# A nanobody against a MerR family regulator

This site on a MerR family transcriptional regulator from Hirschia poses a mixed chemical problem. Arginines sit near glutamates, and polar glutamines share a mostly helical surface with methionines and aromatic rings. A binder has to cover the greasy parts without stranding a charge or hydrogen-bonding group.

Every structure here is modelled, and every effect on binding is a computed judgement of the interface, not a measurement.

Target sequence: MRSYSIGELAKEFEVTPRALRFYEDKDLLHPTRNGMHRVYSYKDRGRLQLILQGKNIGFSLAEIRELLDVYNLEGPRVQMERMLERYQDQVKKLEKQRRDIDGALVQIKEHMKAINDHLAKPSKEVLLQERDRIFKNAEAAE

Starting nanobody: QVQLVESGGGLVQAEGSLRLSCLVSGDMGIFYILGWYRQAPGKQREFVARISWFGNTKYADSVRGRFTISKDNSKKTLYLQMGSLQPEDTAVYYCRLDGEEDYWGQGTQVTVSS

Folding the sequences together gives this model.
């Protein structure tokens, strides 16, 4: 029966032991105890992978909890169907975010062009100097 | 019962390339991690690269930037693309399925000549 210490699991997935305790406090991981030491099962290792991947692709903790609960309570077929639905929804969300980012990039590039065009014009100081030269010339022509 | 069969090893010149394959038979389950390890003569087996069920990768420092791990879920095959090979990469390369149970292949010899 495969088991893992908190240090082994943290090192393997490049997370802190504090993060693992946080997930336990949120009822997302269910280690047992051997004396004072937490013992994580292979199932806990799988749950951690699902937690980290879900966060990486933008699932909320509530969405991650739902997937973890289905994994524990429903048969494999129901689990896979539920996961597919959530992934399909997430694809739609990410595609919308991609379109929004593309739109933002277009706007930023347009603003950069406008700023560059502005910086190519004479400064306010230069324009004020030109105004003063005109007035001085007008007075001298008299 | 899971079985792992490595292939693609051989003799190659320094700075050359090889692609290793590992065919997995049997039920892999979910949340497994596939990996490559190697053992040179007189040395301990060492980690080379791994890829998670979700596709997240990790590499030993000695191979980072030169080797690429990948998998094809439909073919149940793990790959290791090895580039810029050096004599120090000479070893038997082992495929590992780190799942509910721990499975290893028999290994494939990679020899890099100078």

Numbering is sequential along each chain, not by an antibody scheme. Substitutions are always in the binder, and the parent is the best design so far.

## CDR3 and CDR1

Trial 1 changes Arg96 to Val and Gly99 to His. Arg96 lies near the like charge of target Arg2, to which the Gly99 backbone hydrogen-bonds. Predicted affinity goes down sharply. The variant has no reliable pose, so contacts cannot explain the loss.

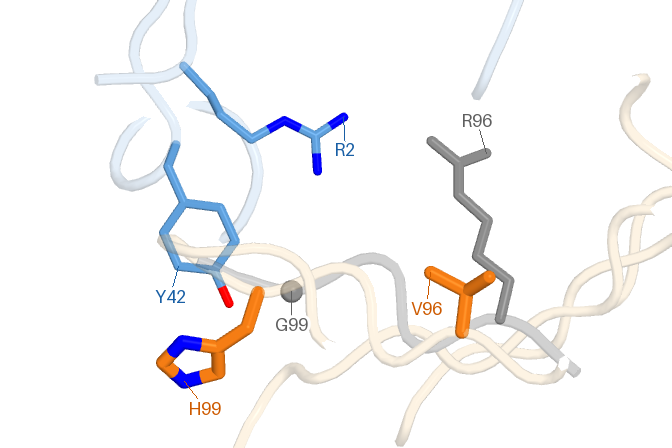
Arg96 to Val and Gly99 to His by target Arg2 and Tyr42, with old side chains gray, new ones orange and target residues blue. Throughout, dashed lines are the polar contacts of just the one model drawn; only those that persist from model to model count as bonds in the text.

Trial 2 changes Asp98 to Glu. Asp98 forms salt bridges with target Arg2 and Arg45, close to target Glu12. In a word, the prediction is worse. Glu98 keeps only the Arg45 bridge, and CDR1 loses contacts with target Tyr42 and Tyr71. Since the charge is unchanged, the extra methylene probably spoils the fit.

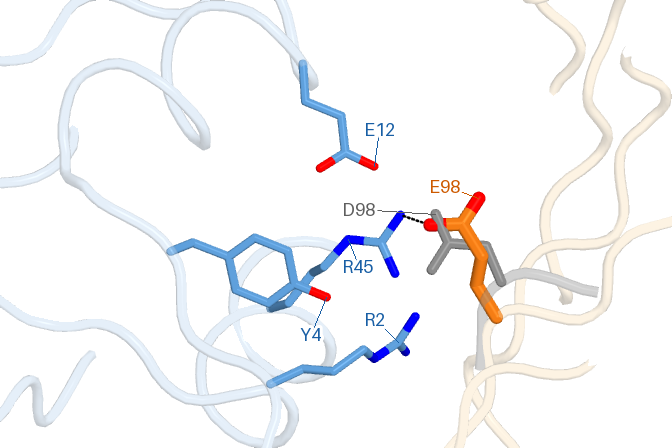
Asp98 to Glu among target Arg2, Tyr4, Glu12 and Arg45.

Trial 3 changes Ile30 to Met and Glu101 to Asp. Ile30 rests on target Tyr71, its backbone bonded to target Tyr42, while Glu101 grazes target Arg2. This binder is predicted to engage more tightly than the parent, and replaces it. Met30 keeps the backbone bond and reaches target Pro76 and Met80, while CDR1 leaves Tyr71. Asp101 stays peripheral, so the flexible methionine is the likelier cause, though it is not tested alone.

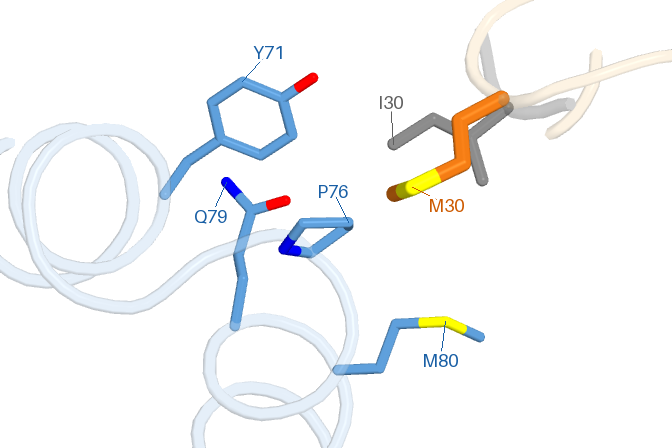
Ile30 to Met near target Tyr71, Pro76 and Met80.

Trial 4 changes Phe31 to Tyr. Phe31 lies against target Gly46, with backbone hydrogen bonds to target Tyr42 and Gln49. Computed binding is higher, and Tyr31 is carried forward. Those contacts persist, and a hydrogen bond to target Gln79 appears. The added hydroxyl seems to find a polar partner without sacrificing ring packing.

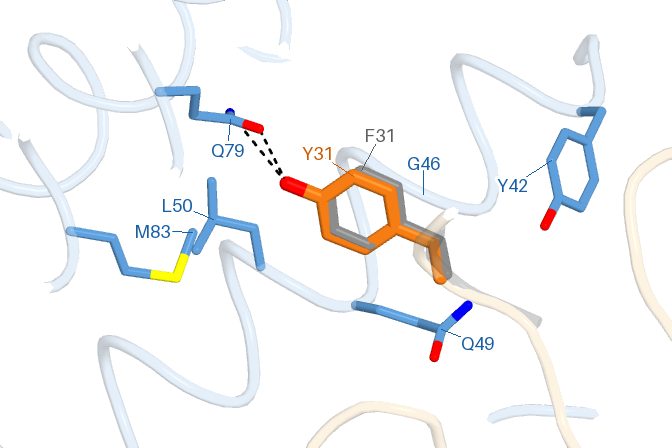
Phe31 to Tyr near target Gly46, Gln49 and Gln79.

## Around target Arg45 and Gln49

Trial 5 changes Phe54 to Leu and Arg96 to Ala. Phe54, in CDR2, covers target Gln49, Leu50 and Gln53, and Arg96 neighbors target Arg2. Predicted affinity falls steeply. Leu54 covers the same residues and adds a backbone bond to Gln53, Ala96 makes no lasting contact, and binder Tyr31 loses target Gln79. Any relief of charge repulsion is apparently outweighed, though either substitution could be responsible.

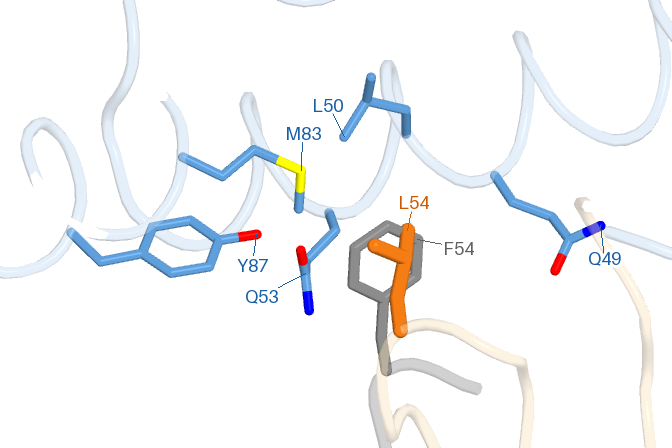
Phe54 to Leu against target Gln49, Leu50 and Gln53.

Trial 6 changes Tyr31 to Asn and Asp98 to Trp. Tyr31 contacts target Gly46 and Gln79, and Asp98 bridges target Arg2 and Arg45. In short, the prediction is much worse. No dependable pose emerges, plausibly because ring packing and charge pairing are removed together.

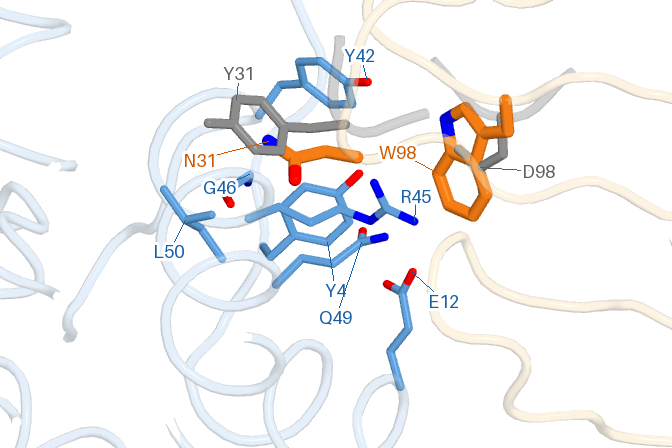
Tyr31 to Asn and Asp98 to Trp near target Tyr42, Arg45 and Gly46.

Trial 7 changes Ile33 to Leu and Ser52 to Asn. Ile33, in CDR1, sits on target Phe13 and Arg45, while Ser52, in CDR2, hardly reaches target Gln49. The variant is expected to hold the target more tightly and becomes the parent. Leu33 adds packing against target Glu12, and Asn52 hydrogen-bonds to Gln49. Binder Lys58 trades its salt bridge with target Glu14 for bonds to the backbone of target Lys11 and Glu12. Both the altered branching and the longer amide may help.

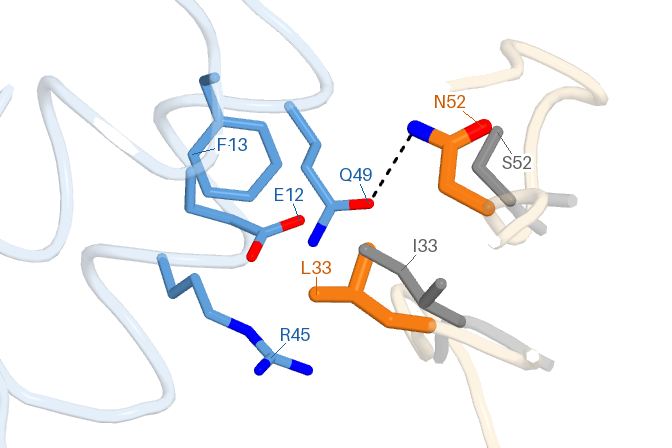
Ile33 to Leu and Ser52 to Asn by target Glu12, Phe13, Arg45 and Gln49.

Trial 8 changes Tyr32 to Leu and Asp98 to Gln. Tyr32 only brushes target Tyr42, Arg45 and Gln49, whereas Asp98 pairs with the target arginines. Modelled binding is far lower. The binder cannot be placed with confidence, but the missing charge is a reasonable suspect.

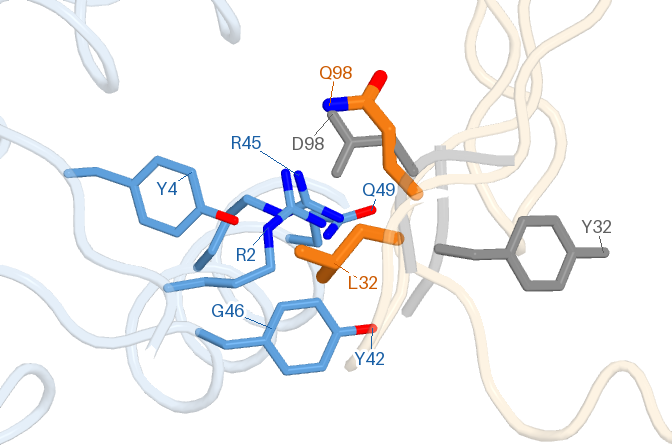
Tyr32 to Leu and Asp98 to Gln, overlaid on the parent's pose, near target Arg2, Tyr42 and Arg45.

Trial 9 changes Leu33 to Thr and Glu100 to Asp. Leu33 touches target Glu12, Phe13 and Arg45, and Glu100 lies along target Tyr42 with a backbone bond to it. Predicted affinity drops heavily. The pose is unresolved, so poorer packing by the shorter side chains is only a guess.

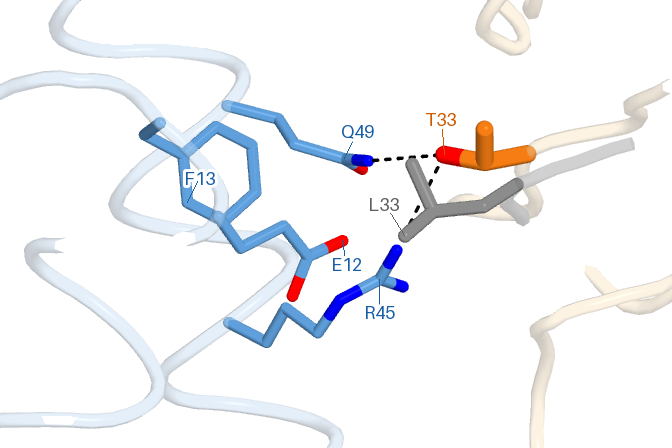
Leu33 to Thr beside target Glu12, Phe13 and Arg45.

Trial 10 changes Trp53 to Val, where the CDR2 indole leans on target Met80. The one-word computed verdict is worse. Val53 loses that contact and merely skims target Gln49. A small branched side chain probably cannot span the gap to the methionine.

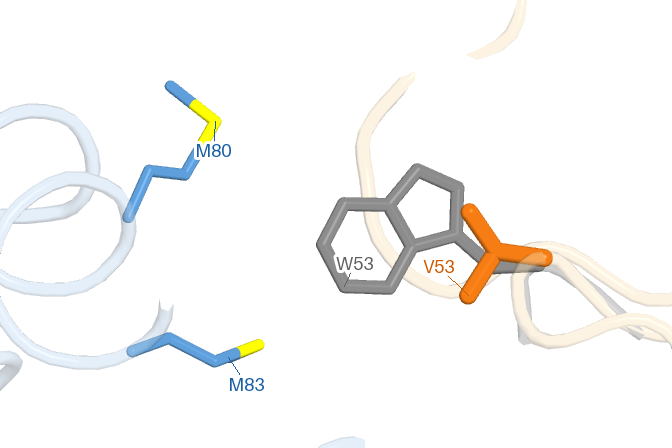
Trp53 to Val near target Met80 and Met83.

Trial 11 changes Tyr32 to Leu and Phe54 to Trp. Tyr32 has only glancing contacts, while Phe54 covers target Gln49, Leu50 and Gln53. This binder is predicted to engage far less tightly than the parent, and it finds no convincing pose. The indole may be too bulky, or Tyr32 may support its own loop, since both variants carrying Leu32 fare badly.

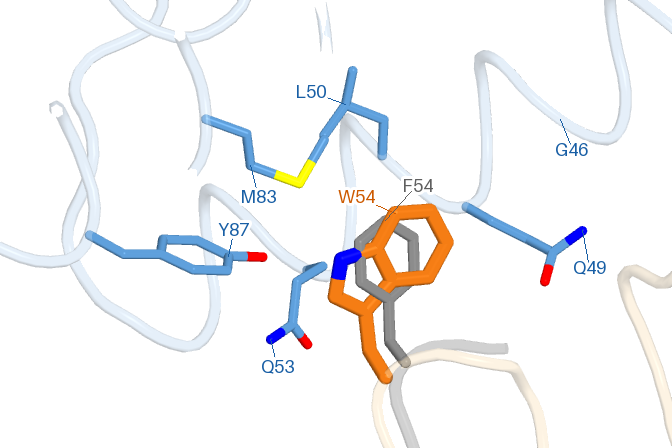
Phe54 to Trp, overlaid on the parent's pose, by target Gln49, Leu50 and Gln53.

## The charged patch at target Arg2 and Glu12

Trial 12 changes Glu100 to Gln and Asp102 to Arg. Glu100 rests on target Tyr42, and Asp102 is just within reach of target Arg2. Computed binding is much lower. Gln100 keeps Tyr42 and adds target Met1, but Arg102 presses against Arg2. Making CDR3 more positive beside this arginine probably costs more than the added packing returns.

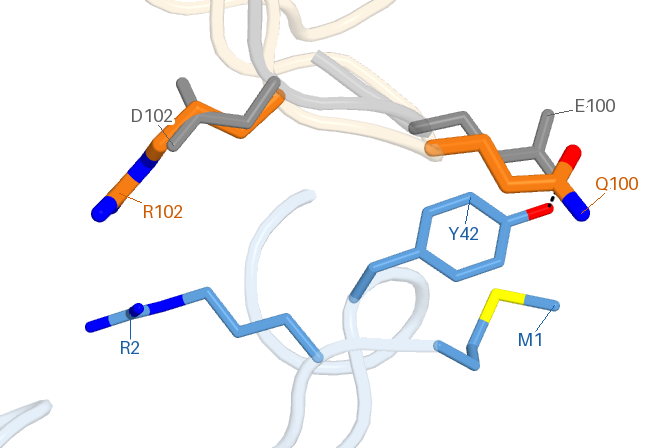
Glu100 to Gln and Asp102 to Arg by target Met1, Arg2 and Tyr42.

Trial 13 changes Arg50 to Glu and Asp102 to Glu. Arg50, in CDR2, holds both the carboxylate and the backbone of target Glu12, while Asp102 grazes target Arg2. Predicted affinity goes down markedly. Glu50 now faces a like charge, and binder Asn52 loses its bond to target Gln49. Glu102 remains marginal, which points to the charge reversal as the likely cause.

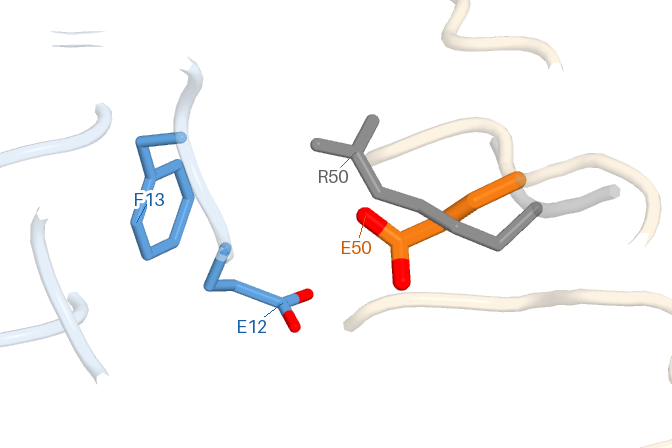
Arg50 to Glu beside target Glu12 and Phe13.

Trial 14 changes Tyr31 to Phe and Asp98 to Asn. Tyr31 bonds to target Gln79, and Asp98 pairs with target Arg2 and Arg45. Summed up, the prediction is far worse. Phe31 gains packing on target Leu50 and Tyr71 but loses Gln79, and Asn98 replaces the salt bridges with hydrogen bonds. Both may contribute, and trial 4 independently supports the value of the hydroxyl.

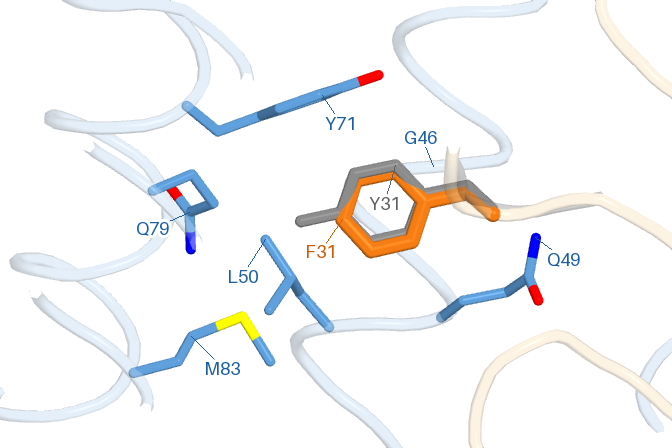
Tyr31 to Phe among target Gly46, Leu50, Tyr71 and Gln79.

Trial 15 changes Arg50 to Lys and Asp98 to Asn, the respective partners of target Glu12 and the target arginines. The variant is expected to bind less tightly than the parent. Lys50 preserves the Glu12 contacts, Asn98 again offers only hydrogen bonds, and binder Asn52 and Lys58 lose hydrogen bonds of their own. A neutral amide seems a weak stand-in for the carboxylate, although Lys50 may share the cost.

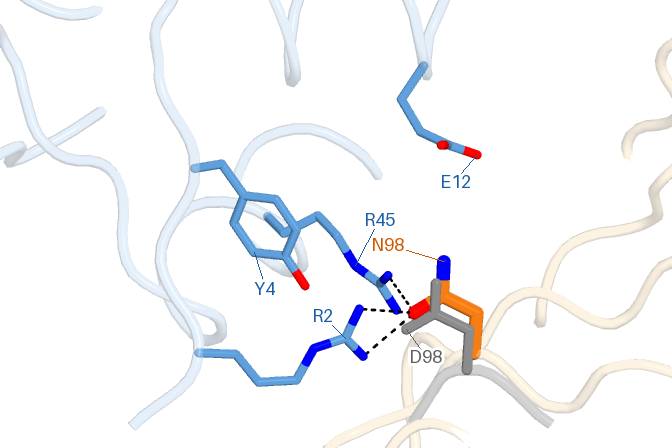
Asp98 to Asn among target Arg2, Tyr4, Glu12 and Arg45.

## The target helix from Tyr42 to Gln53

Trial 16 changes Asn52 to Tyr and Glu100 to Tyr. Asn52 bonds to target Gln49, and Glu100 lies on target Tyr42. Modelled binding is substantially lower. The rings may crowd the interface, but there is no trustworthy pose to confirm it.

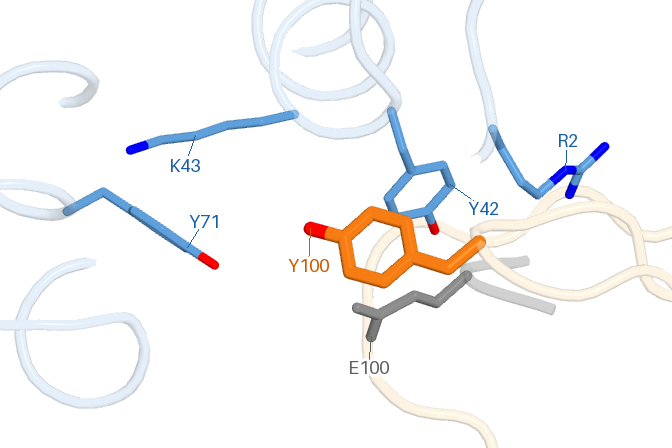
Glu100 to Tyr, overlaid on the parent's pose, near target Arg2, Tyr42 and Lys43.

Trial 17 changes Tyr31 to Glu and Tyr32 to Met. Tyr31 contacts target Gly46, Gln49 and Gln79, while Tyr32 sits at the fringe. Predicted affinity falls a long way. Glu31 shifts onto target Tyr42, abandoning Gly46 and Gln79, and Met32 stays marginal. Glycine leaves a helix surface exposed, which a flat ring probably covers better than a carboxylate does.

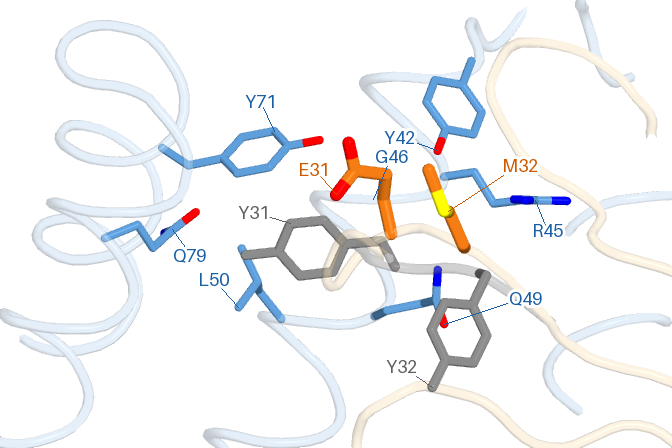
Tyr31 to Glu and Tyr32 to Met near target Tyr42, Gly46 and Gln79.

Trial 18 changes Asn52 to Ser and Phe54 to Tyr. Both contact target Gln49, and Phe54 also covers target Leu50 and Gln53. The computed verdict is much worse. Ser52 loses the hydrogen bond, and Tyr54 comes off Leu50. Serine may be too short, and a hydroxyl may be unwelcome beside leucine, but the trial cannot separate these effects.

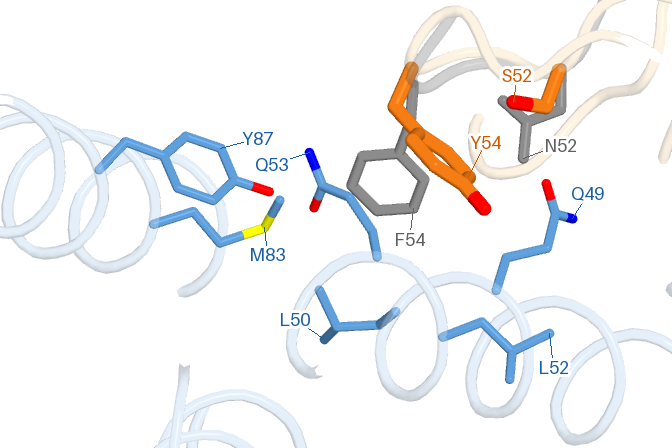
Asn52 to Ser and Phe54 to Tyr by target Gln49, Leu50 and Gln53.

## The whole interface

The best design is that of trial 7, predicted to bind far better than the start. It carries Ile30 to Met, Phe31 to Tyr, Ile33 to Leu, Ser52 to Asn and Glu101 to Asp.

Final nanobody: QVQLVESGGGLVQAEGSLRLSCLVSGDMGMYYLLGWYRQAPGKQREFVARINWFGNTKYADSVRGRFTISKDNSKKTLYLQMGSLQPEDTAVYYCRLDGEDDYWGQGTQVTVSS

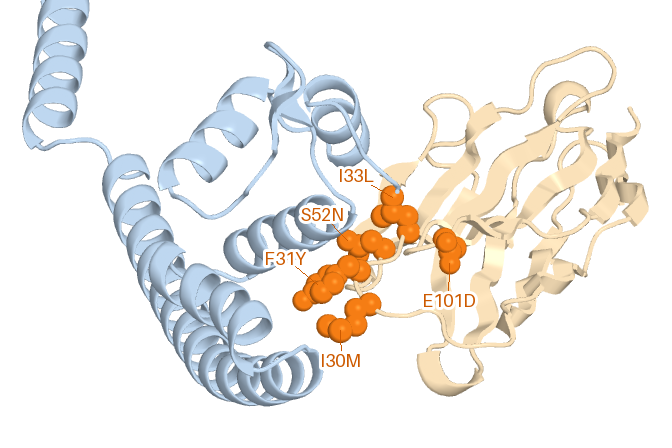
The final complex, with the target pale blue, the binder pale orange and side chains that differ from the start as orange spheres.

The predictions favor a binder with matched charges: a short carboxylate at 98 for target Arg2 and Arg45, and a cation at 50 for target Glu12. For packing, they favor Met30 and a large ring at 53 against target Met80, Leu33 on target Phe13, and Phe54 over target Leu50. Polar groups appear useful where they reach a partner, as binder Tyr31 does with target Gln79, Asn52 with target Gln49, and Lys58 with the target backbone.

They argue against lengthening Asp98, shrinking Trp53 or removing the Tyr31 hydroxyl. With less certainty, because the substitutions come in pairs, they also disfavor neutralizing Asp98, placing an acid at 50 or a base at 102, and replacing Tyr32, Phe54, Arg96 or Glu100. A binder residue with few or awkward target contacts is not necessarily free to change.